# Reading a minibinder interface on a Lactococcus thioesterase

The target was a hotdog fold thioesterase from Lactococcus, possibly one domain of a larger protein.

Target sequence: MTLIDQLQISNVQLTKNGFTAQMQLSFFHAQPQGYLNGGATLAFAEIASGMASNLLIEKGFFAVGKAIHANHLAPTKASGILKAQAILLHKSPHNHLWELSILNDQNKLISKITVENAIIKN

Starting minibinder, 69 residues: SNIEILTAQPLPELNSVVVNADVDGREFLFRVALDDPADPSEETQKFRDRMSPADIEQLAGMVLAKLRQ

Predicted complex (target, then binder):
């Protein structure tokens, strides 16, 4: 069982200008005080952005995470559904730049994240 | 295998359909190219979990049938 399996990311869907995704939270995602671990949020953003980039590129290429920047804006409990709403800010044959808003199941903004993916030949 | 299509979203610029499917309780995300549906790009299989070739062929047929409705 891999890291991706353990995170419980689901419902990755392309939208007109981006994607949405979900992550089911549990104790696995908690830091010691019971709040969502910011590292789990980073993993969610990078993995979901990678999946979305790979859906948008031609066969024979794949997306690799190049850079990630995050501001963790509010604590939240490690329970319920964490939601990602992403906009594709820049798309070229070699690079995708995603901007993600991470929301809890009460629609509170938890983190704002940018992910840059490099597009390389397989 | 028990395959259920959860969502199917057209991606016309790549002549493809993006599919979330449940296969025996596991969710898979992939892109089915309409000009080569038996060779899809499966995102979740990239690292570890792969659908069998038979399951891929079945899913491709299900996607094509859904588009003809």
């Amino acid at each position: 069982m891999t890291l991706i399996d353990q995170l419980q990311i689901s419902n990755v869907q392309l939208t007109k200008n981006g994607f949405t995704a979900q992550m089911q939270l549990s104790f696995f995602h908690a830091q010691p005080q019971g709040y969502l671990n910011g590292g789990a949020t980073l993993a969610f953003a990078e993995i979901a952005s990678g999946m979305a980039s790979n859906l948008l590129i031609e066969k024979g290429f794949f997306a690799v995470g190049k850079a990630i920047h995050a501001n963790h804006l509010a604590p939240t409990k490690a329970s319920g559904i964490l939601k990602a709403q992403a906009i594709l800010l820049h798309k070229s044959p070699h690079n995708h730049l995603w901007e993600l808003s991470i929301l809890n199941d009460q629609n509170k903004l938890i983190s704002k994240i940018t992910v840059e993916n490099a597009i390389i030949k397989n | 295998s028990n395959i259920e299509i959860l969502t199917a979203q057209p991606l016309p610029e790549l002549n493809s359909v993006v599919v979330n499917a449940d296969v025996d309780g596991r969710e898979f995300l992939f892109r089915v190219a309409l000009d080569d549906p038996a060779d899809p790009s499966e995102e979740t299989q990239k690292f570890r979990d792969r659908m069998s070739p038979a399951d891929i062929e079945q899913l491709a047929g299900m996607v094509l049938a859904k588009l003809r409705q």

The site combined helical target residues (I4, D5, M51, N54, L55) with loop residues (T2, I9 to V12, L14, L56 to K59), offering hydrophobic side chains, backbone groups and a few charges. All structures were predicted, and every effect on binding was computed from them rather than measured. Each mutant was built from and compared with the reference, meaning the best design so far. Replacements always refer to the binder.

## 1. E27Q

Binder E27, on strand 3, lay against target S10 and hydrogen-bonded to the backbone of N11. The mutant ranked about the same, and the reference stayed.

Q27 kept the hydrogen bond but lost the S10 contact, while binder E43 lost touch with target M51. The negative charge seemed dispensable, since a neutral amide could make the same bond.

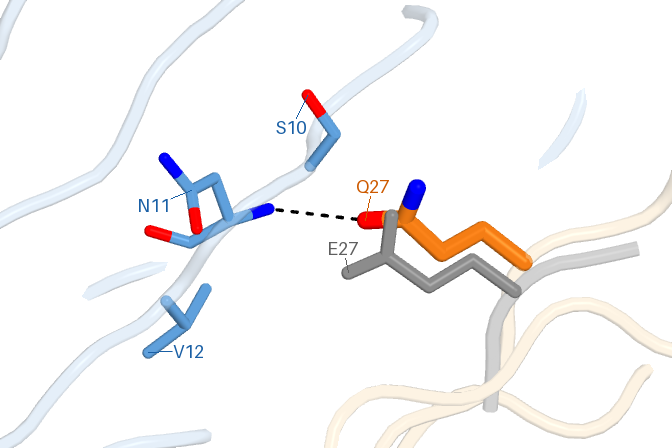
E27Q beside target S10, N11 and V12, with the old side chain gray, the new one orange and target residues blue. Throughout, dashed lines are the polar contacts of just the one model drawn; only those that persist from model to model count as bonds in the text.

## 2. L14F

The binder's L14 sat in a loop, touching target L56. With phenylalanine there, the design was predicted to bind better and became the reference.

F14 reached target I57 and E58 as well as L56, although binder Q9 lost contact with target Q13. The broad ring probably covered this loop more fully than leucine could.

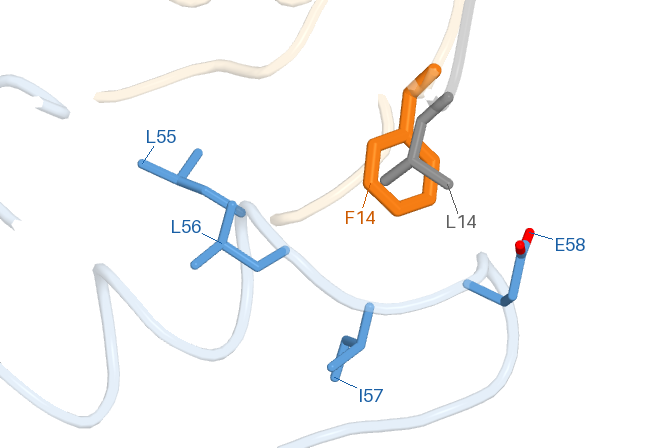
L14F with target L55, L56, I57 and E58.

## 3. R31Y

From strand 3, binder R31 hydrogen-bonded to the backbone of target L55 and I57. The mutant ranked far lower and was dropped.

The prediction gave no reliable binding arrangement. Arginine can donate hydrogen bonds to several backbone carbonyls at once, which a stiff ring with one hydroxyl is unlikely to reproduce.

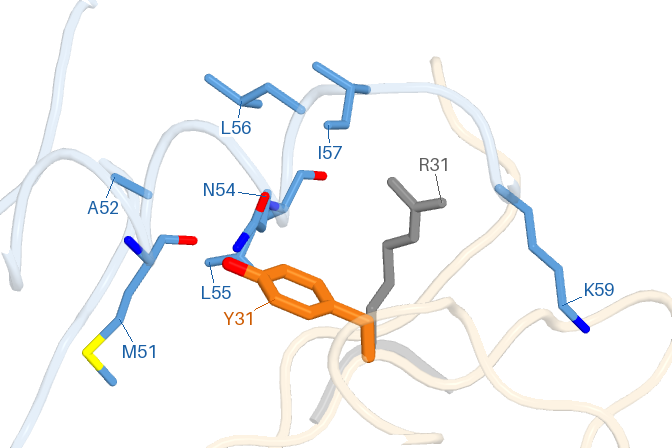
R31Y laid onto the reference pose, near target L55, L56 and I57.

## 4. E42K

Binder E42, in helix 1, had no lasting contact with the target. Reversing its charge gave a better predicted binder, and K42 was carried forward.

The lysine rested against target K59 and hydrogen-bonded to the backbone of F61. Those contacts may have helped, as may the removal of one acid from an acidic stretch of the binder.

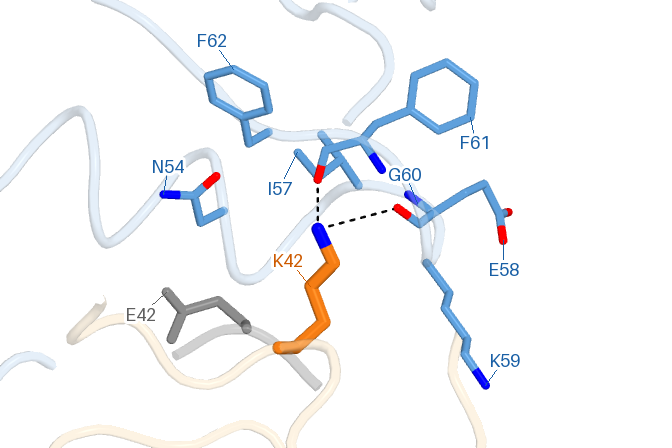
E42K with target K59, G60, F61 and their neighbors.

## 5. F14Y

Binder F14 covered target L56, I57 and E58, and this replacement added a hydroxyl to its ring. The mutant ranked far worse, so phenylalanine stayed.

The binder could no longer be placed with confidence. Perhaps the hydroxyl lacked room or a hydrogen-bonding partner, but no dependable contacts were available to check that.

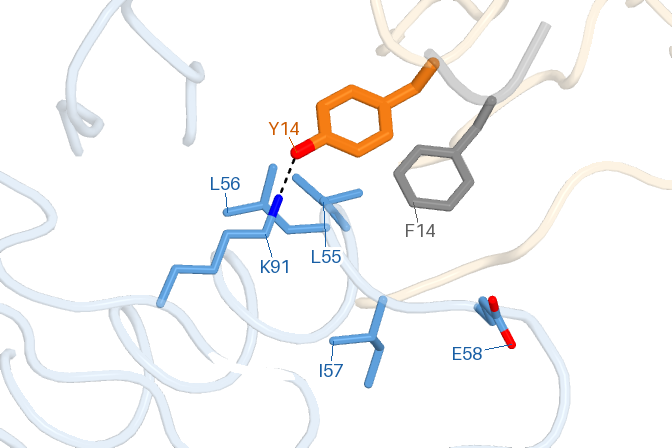
F14Y with target L55 to E58 and K91.

## 6. N20E

On strand 2, binder N20 touched target N11 and hydrogen-bonded to the backbone of V12. Glutamate made a much poorer predicted binder and was not kept.

No trustworthy pose emerged. Asparagine can both donate and accept hydrogen bonds, whereas charged glutamate is longer and only accepts, so it may have been a poor match for that backbone.

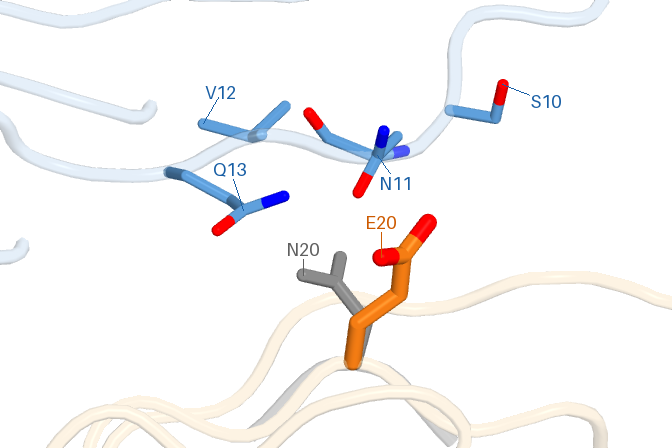
N20E laid onto the reference pose, beside target S10 to Q13.

## 7. V18W

Binder V18, also on strand 2, made a hydrophobic contact with target L55. The tryptophan mutant was predicted to bind far worse, leaving the reference unchanged.

Its placement on the target was uncertain. A large indole probably could not fit the space between strand and helix that valine had occupied.

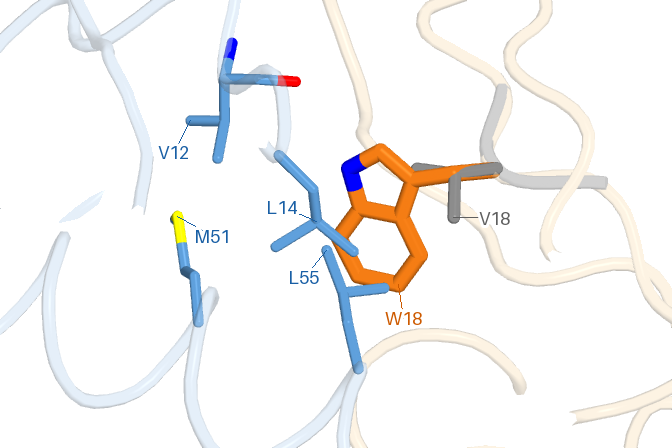
V18W laid onto the reference pose, among target V12, L14, M51 and L55.

## 8. F14A

Here the binder's F14, lying across target L56, I57 and E58, was cut back to a methyl group. The mutant ranked much lower and was discarded.

The model found no convincing complex. Alanine presumably left uncovered most of the surface that the ring had buried.

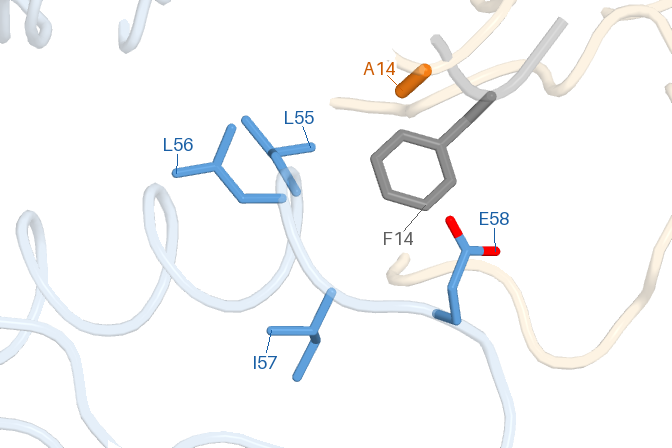
F14A with target L55 to E58.

## 9. R31I

In this reference, binder R31 leaned against target L55 and bonded to the backbone of L55 and I57. Isoleucine ranked far worse, and arginine remained.

The pose was unreliable. Isoleucine offers hydrophobic surface but no side-chain hydrogen bonds. Together with R31Y, this suggested that the site needed arginine's reach and multiple donors.

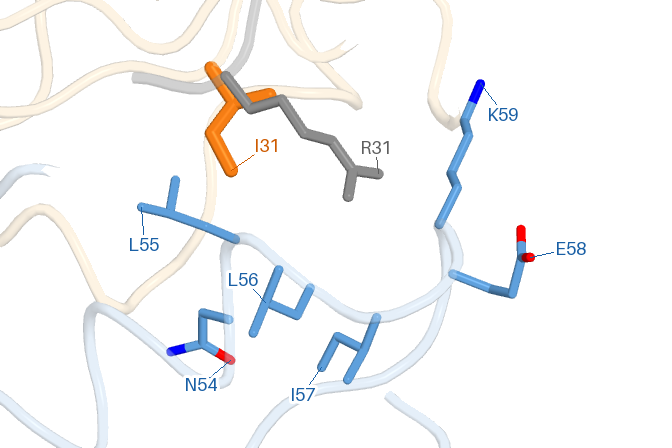
R31I laid onto the reference pose, near target N54 to K59.

## 10. L11K+K42H

Binder L11, on strand 1, touched the target's L14, while binder K42 met target K59 and the backbone of F61. The double mutant was a far poorer predicted binder, and neither replacement was kept.

No well-defined complex was obtained. Lysine may have put a charge against a hydrophobic partner, and histidine may have been too short to reach F61. Either or both could have been responsible.

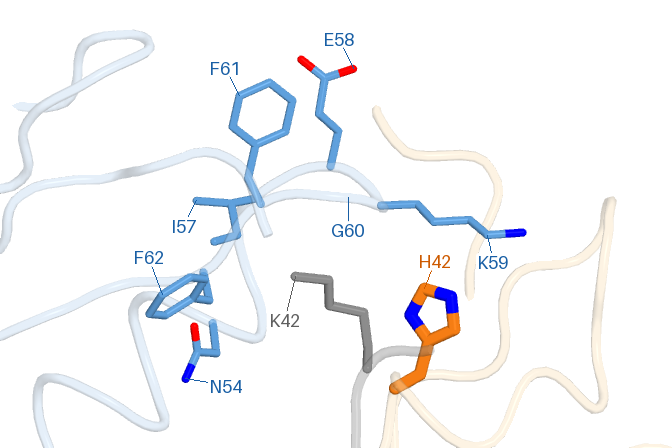
K42H, one of the two replacements, with target K59, F61 and their neighbors.

## 11. D39M

Binder D39, in helix 1, formed a salt bridge with target K59. With methionine, the design ranked far lower and was set aside.

M39 made no persistent target contact, and binder L11 lost its contact with target L14. The likely cost was the charge pair, which a neutral side chain cannot form.

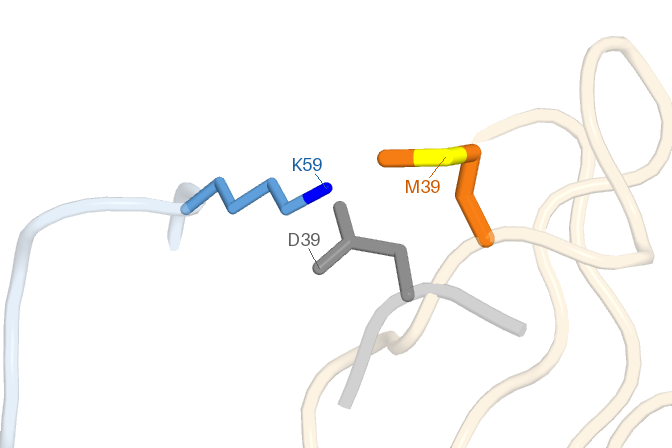
D39M with target K59.

## 12. P10D+T44V

Binder P10, on strand 1, had no regular target contact, and T44, in helix 1, only grazed target M51 and N54. This mutant ranked higher, so both replacements entered the reference.

D10 made no consistent contact either, but V44 settled against target M51, N54 and L55. Binder T7 and Q9 gained contacts with target Q13, and binder K46 with target M51. Exchanging threonine's hydroxyl for a methyl plausibly suited this largely hydrophobic patch, but removing proline could also have adjusted the strand. Neither replacement was tested alone.

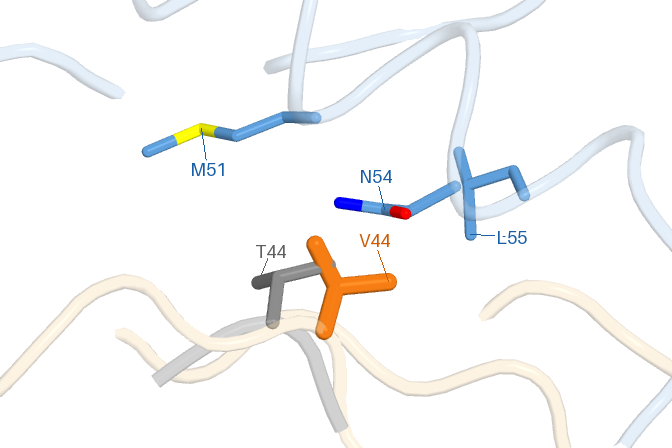
T44V, one of the two replacements, with target M51, N54 and L55.

## 13. Q9T+L29E

On strand 1, binder Q9 touched target Q13 and hydrogen-bonded to the backbone of target L14. Binder L29, on strand 3, rested on target V12 and L55. The pair was predicted to bind much worse and was not carried forward.

The binder's position became uncertain. Burying glutamate between hydrophobic residues would be costly, and threonine might not reach glutamine's backbone partner. Their separate effects remained unknown.

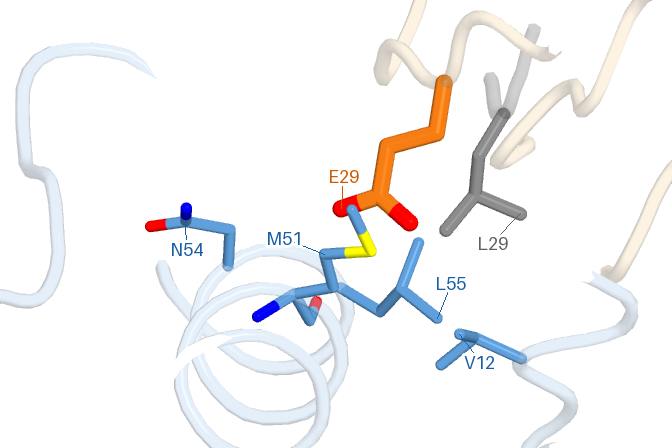
L29E, one of the two replacements, with target V12, M51, N54 and L55.

## 14. Q9F

This time binder Q9, with its Q13 contact and its bond to the target's L14 backbone, was replaced alone. The mutant ranked far worse, and glutamine stayed.

F9 lay along target L14, T15 and K16, and binder V18 also reached target L14. However, the hydrogen bond disappeared, as did binder L11's contact with target L14 and the salt bridge from binder R26 to target D5. The added packing apparently did not make up for these losses.

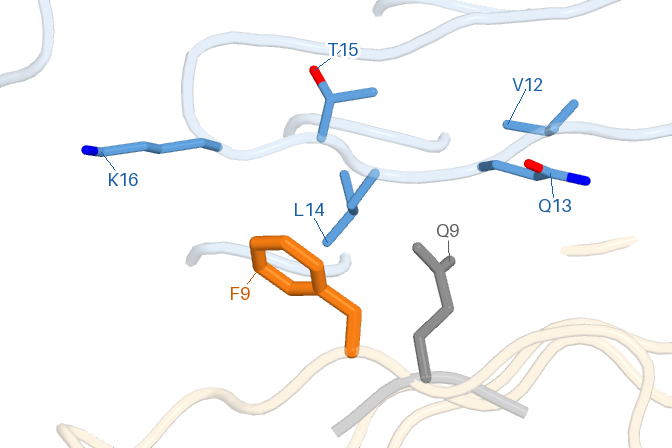
Q9F with target V12 to K16.

## 15. F14L

This replacement returned binder F14, which spanned target L56, I57 and E58, to the starting leucine. The result was a much poorer predicted binder, so F14 was retained.

The leucine reached only target L56, and a new contact between binder L29 and target M51 evidently did not compensate. Across the variants at position 14, a large, nonpolar ring seemed to fit best.

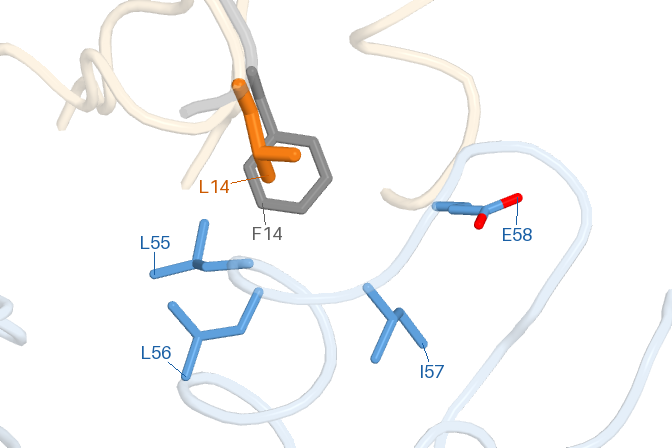
F14L with target L55 to E58.

## 16. D49N

Binder D49 lay in a loop without a stable target contact. The asparagine mutant ranked better and became the reference.

N49 only brushed target T2, but the pose shifted. Binder R50 gained contacts with target T2 and I4, and binder R26 pressed against target D5. Binder T7 and Q9 lost target Q13, and F14 lost target E58. Removing a negative charge may have eased the approach to the region around D5, making the benefit mostly indirect.

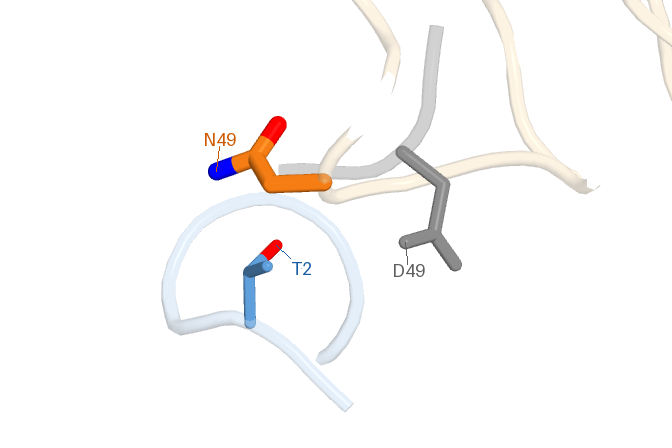
D49N with target T2.

## 17. K42E

In the shifted pose, binder K42 no longer held a consistent target contact. Restoring the original glutamate gave a design predicted to bind far worse, and lysine was kept.

E42 made no lasting contact either, so direct contacts did not explain the result. An effect on overall charge or helix conformation was possible, and would also fit the earlier gain from E42K.

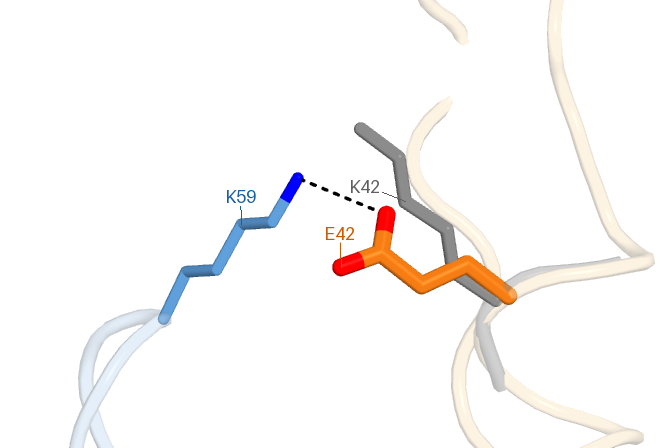
K42E with target K59.

## The best design and what the target wants

The best design came from mutant 16. It carried P10D+L14F+E42K+T44V+D49N and ranked far higher than the start, with a confidently predicted interface.

Final sequence: SNIEILTAQDLPEFNSVVVNADVDGREFLFRVALDDPADPSKEVQKFRNRMSPADIEQLAGMVLAKLRQ

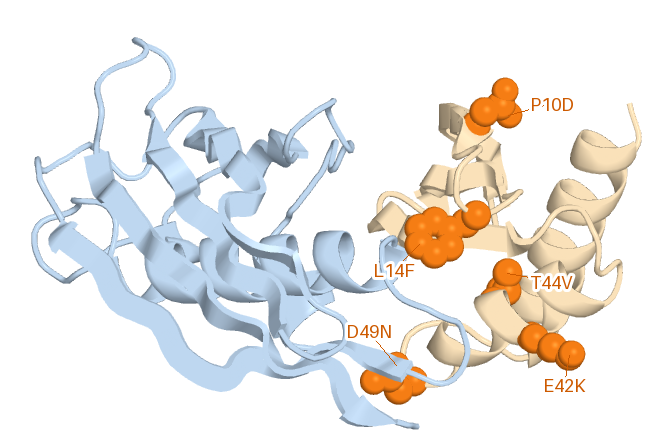
The final complex, with the target pale blue, the binder pale orange and side chains that differ from the start as orange spheres.

The predictions favored a hydrophobic center, with binder L11 against target L14, V18 against L55, L29 against V12 and L55, and F14 across L56 and I57. Phenylalanine outranked leucine, alanine and tyrosine at position 14, while position 18 preferred compact valine to tryptophan. Charges at 11 and 29 looked risky, although each was tested only in a double mutant.

Around that center, the predictions favored polar side chains matched to the target's backbone and charges. Binder R31 bonded to the backbone of target L55 and I57, and position 27 reached the N11 backbone as either glutamate or glutamine. Binder D39 and E43 paired with target K59, and binder R26 and R50 with target D5, with R50 also covering T2 and I4. Lysine at 42, asparagine at 49 and the D10 and V44 pair were favored too, despite making no steady contacts in the final model.

The predictions argued against trading R31, D39 or Q9 for hydrophobic or aromatic side chains, and against acids at 20, 42 and 49. Q9 and N20 were absent from the final contacts, but their earlier backbone bonds, and the large predicted losses on replacing them, favored keeping both amides.